The starting design is a nanobody (VHH) that lays its CDR3 loop alongside a strand of its target, an ErfK/YbiS/YcfS/YnhG family protein from Actinomycetes, while its framework leans on a helix. All structures and effects on binding here are computed rather than measured, reflecting how a structure prediction model judges the interface.

Target sequence: MKASQTGYRLVVARKDHRLRVYDKQAVVLDEPTAVGTGDTPTPGGKFYLTELLQPRNPAGAYGPYAFGLSGFSTTLESFEGRAPVIGIHGTNQPNLLGQDVSHGCIRVSNDVITRLARLLPLGTPVEIVA

Starting design: QVQLVESGGGLVQAGGSLRLSCAASGSTGSKVKSGWYRQAPGKQRELVAVIKSGGTPDYADSVEGRSTISSDNAKNTVYLQLSSLKPEDTAVYYCNAVYSHPPFSDFYSVYWGQGTQVTVSS

Predicted complex (target, then binder):
């Protein structure tokens, strides 16, 4: 769903630990997330999807896919040994969904990130709220 | 940055054939694999065929024996030949491509095309 996508937008509610995809007014996906800790918070604001990445190890900490968000570089180098940056990715610890456990990135289940990777074109708006 | 453009879709009678093309432009890293996916109305996007660099294809059960994926590296183009088409093959067909990034990346970049409509009439 790339060239003709209109009306798709992502909303991440940090306190509720929910990620929702809207197609115009309809909620087409509503799934749990993990977000950043108080010390490494997931920033609020308006962003958009800038890149789609596939980790070499889909069973690893990032799961099978990762999206980069605007305002920060969301490369592997941005995840390792550096200040937290914003991405949305899978996880090998699905039991931590619903918690404030990351270094700023938004985690979803591996099934969810795979669905997002196949649904959302780059440029899709993302709003991160409290 | 890579752009993928699908072509070759259209309206075809059941039992007919189509050849879909996915031309890549731009450059990044080395290509690892390419794939064709499809999405029928009201369904999630599903894999149809994938070809790894080096030419090893794999097919979804629904198209096994009725499809061939191939690549022409000189033209940066990947093809999907569909034959014995059925009305249930009606969908938007998307190509994707996966690239490795040098140096030292633990991630691949994934690019999608915009899709080409295939409609199979009875």
């Amino acid at each position: 769903m790339k060239a003709s996508q209109t009306g798709y937008r992502l909303v991440v509610a940090r306190k509720d630990h929910r990620l929702r995809v809207y197609d115009k007014q309809a909620v087409v996906l509503d799934e749990p997330t993990a977000v950043g800790t108080g010390d490494t918070p997931t920033p609020g604001g308006k962003f958009y999807l800038t890149e789609l990445l596939q980790p070499r190890n889909p069973a690893g900490a990032y799961g099978p896919y990762a999206f980069g968000l605007s305002g920060f570089s969301t490369t592997l180098e941005s995840f390792e040994g550096r200040a937290p940056v914003i991405g949305i990715h899978g996880t090998n610890q699905p039991n931590l969904l619903g918690q404030d456990v990351s270094h700023g990135c938004i985690r979803v289940s591996n099934d969810v990130i795979t669905r997002l990777a196949r649904l959302l074109p780059l440029g899709t708006p993302v709003e991160i709220v409290a | 940055q890579v752009q993928l453009v699908e072509s070759g879709g259209g309206l075809v009678q059941a039992g007919g054939s189509l050849r879909l093309s996915c031309a890549a432009s731009g450059s990044t890293g080395s290509k690892v694999k390419s794939g064709w996916y499809r999405q029928a109305p009201g369904k999630q996007r599903e894999l149809v065929a994938v070809i790894k660099s080096g030419g090893t294809p794999d097919y979804a059960d629904s198209v096994e024996g009725r499809s061939t994926i191939s690549s022409d590296n000189a033209k940066n183009t990947v093809y999907l030949q569909l034959s014995s088409l059925k009305p249930e093959d009606t969908a938007v067909y998307y190509c994707n491509a996966v690239y490795s990034h040098p140096p030292f990346s633990d991630f691949y970049s994934v690019y999608w095309g915009q899709g080409t409509q295939v409609t199979v009439s009875s």

Residues are numbered sequentially along each chain, not by an antibody scheme.

In CDR3, the binder's D106, Y108 and V110 form backbone-to-backbone hydrogen bonds with the target's R56, Q54 and L52, respectively, much as neighboring strands do in a sheet. The backbone of binder S105 also bonds to target R56. Among the side chains, binder F107 rests on the target's L53, P55 and Y62, and binder Y108 lies against the target's Q54 and R56. From the framework, R45 and W112 both press on target R118, and hydrogen-bond to the target backbone at R118 and A117, respectively.

## Mutant 1: F107→S

With F107→S in CDR3, the nanobody is predicted to bind far more weakly than the starting design. The phenylalanine ring covers the target's L53, P55 and Y62, whereas the serine mutant cannot be placed reliably on the target. A small polar side chain probably cannot fill this largely hydrophobic patch. The starting design remains the current lead.

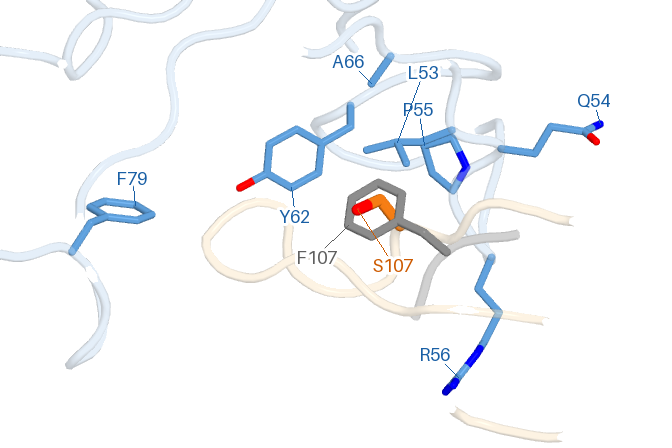
Binder mutation F107→S, with the old side chain in gray, the new one in orange, and target residues including L53, P55 and Y62 in blue. Only one of the repeated predictions is pictured each time, with dashes for its possible hydrogen bonds; the discussion ignores those that don't recur across predictions.

## Mutant 2: K31→L

K31→L, in CDR1, is expected to enhance affinity, and this mutant becomes the current lead. Neither the charged lysine nor the nonpolar leucine keeps a consistent contact with the target, so the contacts do not explain the gain. An effect on loop shape is one possibility.

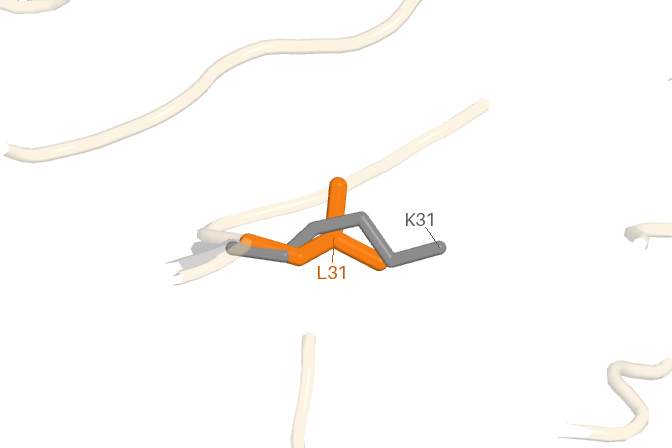
Binder mutation K31→L, with no target residue near enough to draw.

## Mutant 3: K33→S

The calculation strongly disfavors K33→S, also in CDR1, so the lysine stays. It only grazes the target's Q54, yet with serine the model finds no dependable binding arrangement. So light a contact hardly accounts for the loss; the long side chain may also help support the binder's own loops.

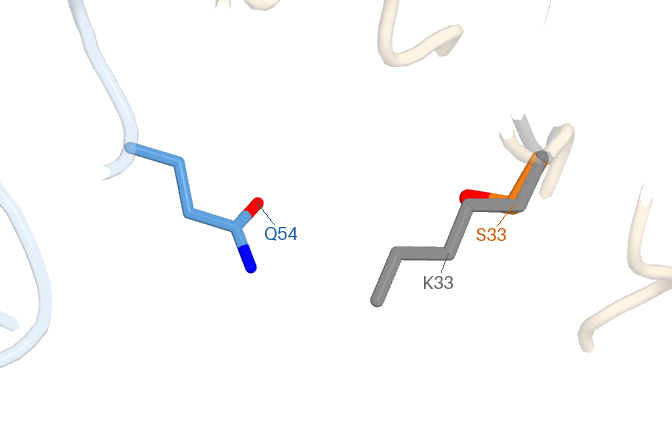
Binder mutation K33→S, laid onto the earlier design's pose beside target Q54.

## Mutant 4: D106→E

D106→E in CDR3 leaves predicted affinity about the same and is not kept. Aspartate and glutamate both pair with the backbone of target R56 through their own backbone, which likely explains why an extra methylene in the side chain matters little.

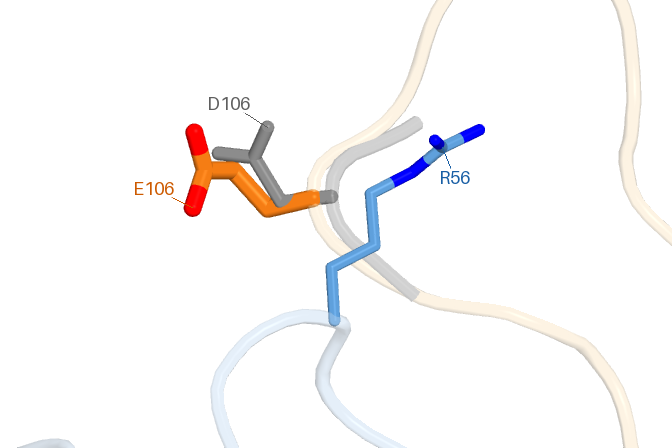
Binder mutation D106→E, shown with target R56.

## Mutant 5: F104→Y

F104→Y makes a better predicted binder and joins K31→L in the current lead. The mutation adds a hydroxyl to a CDR3 ring, but neither ring touches the target consistently at this stage. A more polar ring might suit an exposed position, though the contacts offer no explanation.

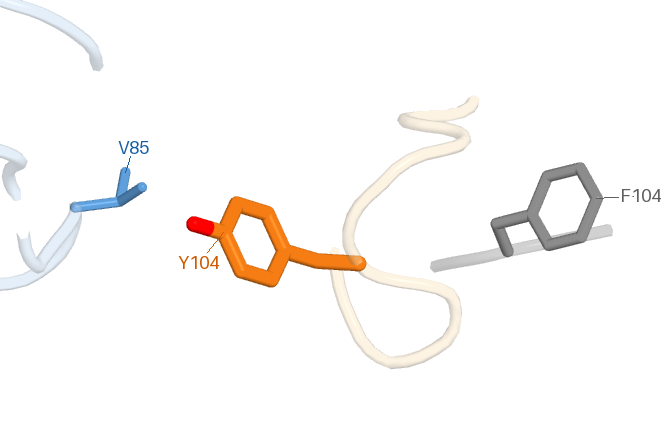
Binder mutation F104→Y near target V85, with the old binder laid onto the new pose.

## Mutant 6: F107→L

By the model, the F107→L mutant is much less likely to bind than the current lead, and it is dropped. Phenylalanine now reaches the target's I86 as well as L53, P55 and Y62. Leucine keeps only P55 of these and picks up target L76. Hydrophobicity alone therefore seems insufficient, and the patch appears to need the breadth of an aromatic ring.

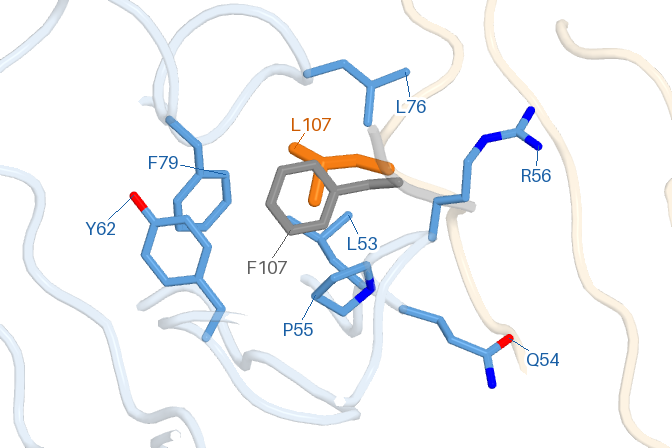
Binder mutation F107→L among target residues including L53, P55, Y62 and L76.

## Mutant 7: F107→G

F107→G is expected to reduce affinity sharply, and phenylalanine is retained. Glycine has no side chain to set against the target's L53, P55, Y62 and I86, and the modelled complex becomes uncertain. Added flexibility may contribute, but the missing ring is what glycine shares with serine and leucine.

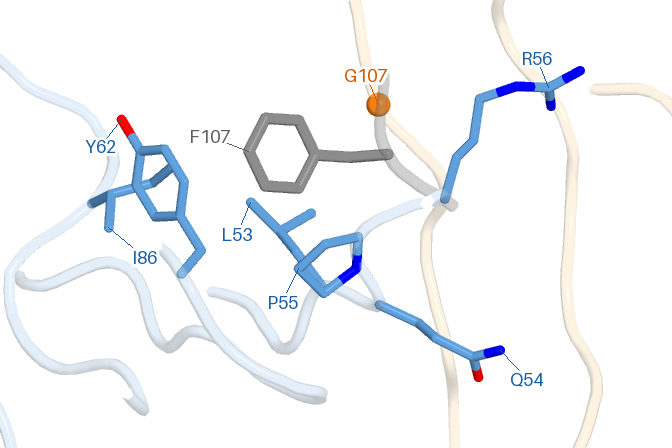
Binder mutation F107→G, laid onto the earlier design's pose, with target residues including L53, P55, Y62 and I86.

## Mutant 8: V110→L

V110→L, late in CDR3, gives a poorer predicted binder and is set aside. Both residues hold the backbone bond to target L52 and nestle against it, but leucine trades valine's contact with target Q54 for one with target Y65. The compact, β-branched valine plausibly suits this strand-like stretch better than the longer leucine.

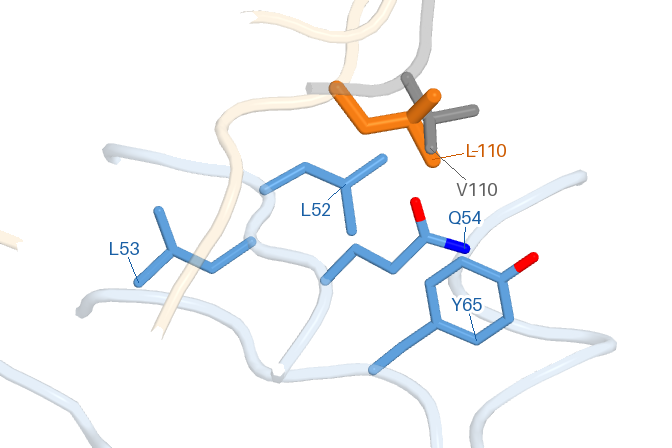
Binder mutation V110→L with the target's L52, L53, Q54 and Y65.

## Mutant 9: Y108→I

Carrying Y108→I in CDR3, the binder is predicted to bind much more weakly, so the current lead stands. Besides pairing with the backbone of target Q54, the tyrosine lies along the target's Q54 and R56 and hydrogen-bonds to that arginine. The isoleucine mutant has no trustworthy placement. These long polar target side chains probably prefer a flat ring with a hydroxyl to a branched hydrocarbon.

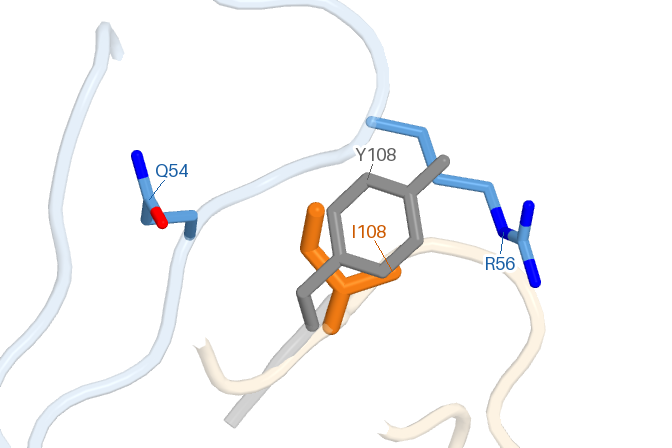
Binder mutation Y108→I beside the target's Q54 and R56.

## Mutant 10: D106→E

D106→E, now tried alongside F104→Y, is neither favored nor disfavored by the calculation. The main-chain hydrogen bond to target R56 is present with either acid, and the current lead keeps its aspartate.

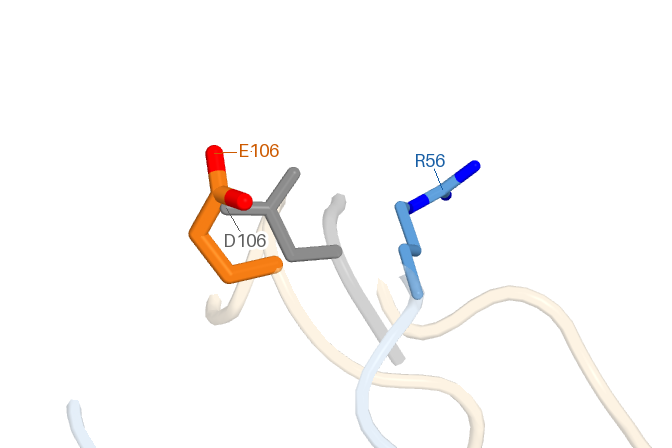
Binder mutation D106→E next to target R56.

## Mutant 11: P103→E

The P103→E mutant is predicted to bind more tightly and takes over as the current lead. Neither proline nor glutamate at this CDR3 position has a lasting target contact, but nearby residues gain some: binder Y104 settles against target R82, and binder F107 reaches target P84. Removing proline's backbone constraint may let CDR3 fit closer to that target loop, although the new negative charge could also play a part.

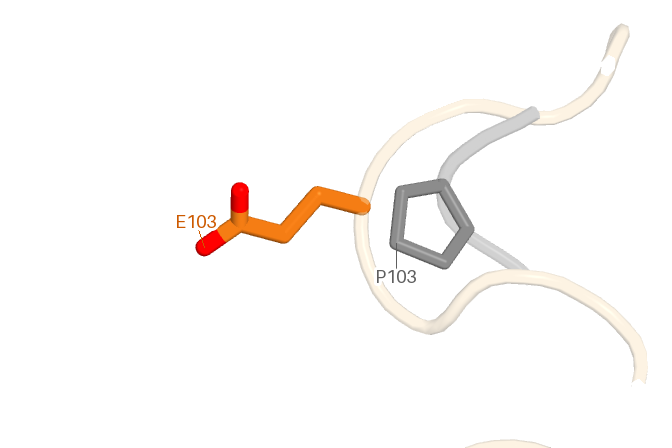
Binder mutation P103→E, with no target residue within drawing range.

## Mutant 12: G29→F

G29→F in CDR1 is disfavored by the calculation and is not carried forward. Neither residue engages the target steadily, so the cause is unclear. The loop may rely on glycine's conformational freedom, or lack room for a bulky ring.

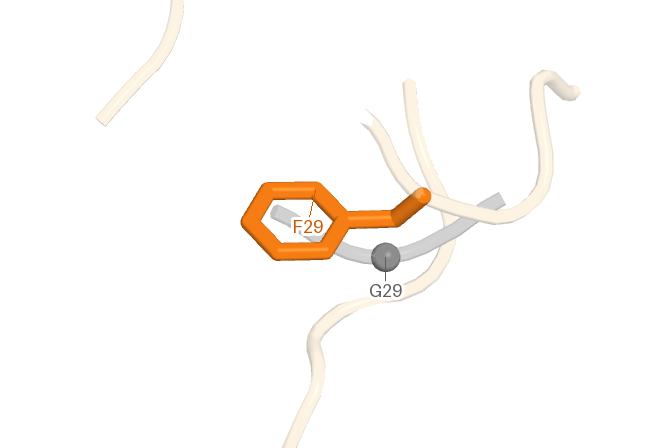
Binder mutation G29→F, with no target residue close enough to show.

## Mutant 13: S105→E

S105→E is expected to have little effect on affinity, and serine stays. This CDR3 position hydrogen-bonds to target R56 through its backbone both before and after. Glutamate could in principle form a salt bridge with an arginine, but none appears here.

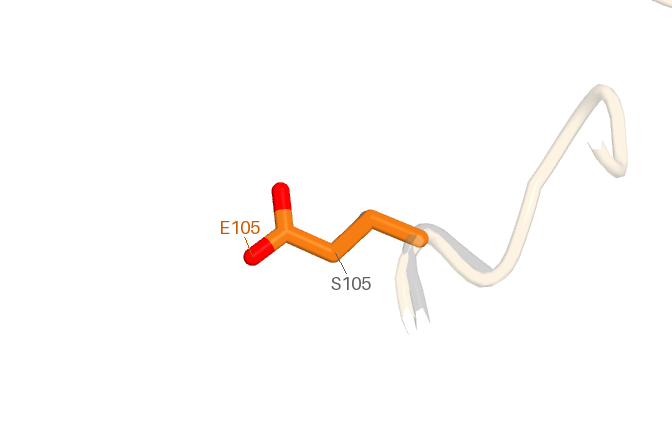
Binder mutation S105→E, with no target residue drawn.

## Mutant 14: Y104→R

With Y104→R, the design is about as likely to bind as the current lead, by the model, so tyrosine is retained. In the current lead that ring lies against the target's R82, A83 and P84. Arginine contacts only R82 of these, bringing like charges together, and binder F107 loses touch with target P84. These changes look unfavorable, so the even outcome suggests that the extra packing on this loop is dispensable.

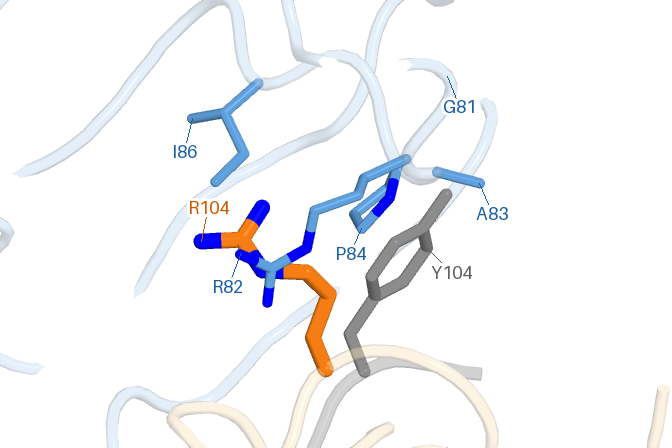
Binder mutation Y104→R with target residues including R82, A83 and P84.

## Mutant 15: G54→D

G54→D, in the binder's CDR2, yields a comparable predicted binder and is not adopted. Neither glycine nor aspartate maintains contact with the target. Elsewhere, the backbone of binder R45 loses its hydrogen bond to target R118, at no evident cost.

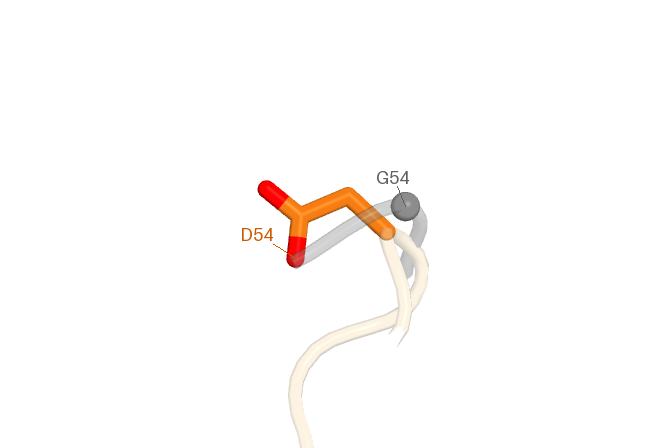
Binder mutation G54→D, with no target residue near enough to appear.

## Mutant 16: D106→E

Added to a current lead that includes P103→E, D106→E again leaves expected affinity essentially unchanged and is not kept. The backbone pairing with target R56 persists. The bond from binder R45's backbone to target R118 disappears here too, reinforcing the impression that it contributes little.

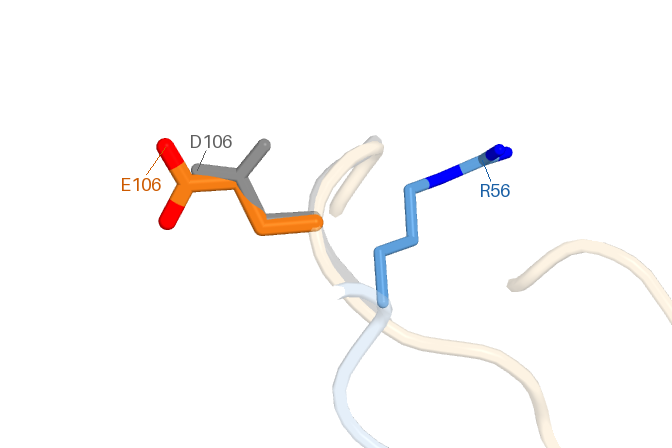
Binder mutation D106→E alongside target R56.

## The final design

The best design overall is mutant 11, which carries K31→L, P103→E and F104→Y and is a far better predicted binder than the starting design.

Final design: QVQLVESGGGLVQAGGSLRLSCAASGSTGSLVKSGWYRQAPGKQRELVAVIKSGGTPDYADSVEGRSTISSDNAKNTVYLQLSSLKPEDTAVYYCNAVYSHPEYSDFYSVYWGQGTQVTVSS

Its interface is modelled with confidence and preserves the original backbone pairing. Binder F107 now spans the target's L53, P55, Y62, A83, P84 and I86, while binder Y104 covers the target loop from R82 to P84. In addition, binder H101 hydrogen-bonds to target E51, and binder Q44 rests on target R115.

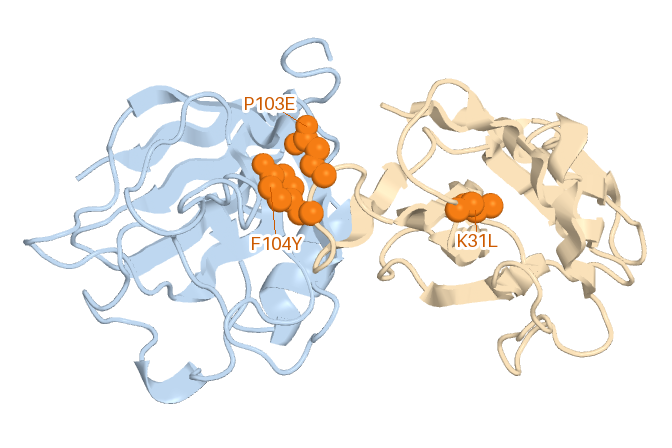
The whole final complex, with the target in pale blue, the binder in pale orange, and side chains that differ from the start as orange spheres.

## What this target wants

The predictions favor a CDR3 that pairs its backbone with the target from L52 to R56 and presents particular side chains along the way: a broad aromatic ring at binder position 107, a ring that can hydrogen-bond at 108, and compact valine over leucine at 110. Binder positions 105 and 106 bond through their backbones and accept glutamate without predicted gain. The framework's R45 and W112 hold the target helix, though neither is tested by mutation.

Around this core, the calculation prefers leucine to lysine at binder position 31, glutamate to proline at 103, and tyrosine to phenylalanine at 104, where arginine does about as well as tyrosine. None of these positions touches the target steadily in the starting design, so residues outside the direct interface deserve attention. In the binder, the predictions argue against replacing F107 or Y108 with smaller, nonaromatic residues, shortening K33 to serine, and putting a bulky ring in place of G29.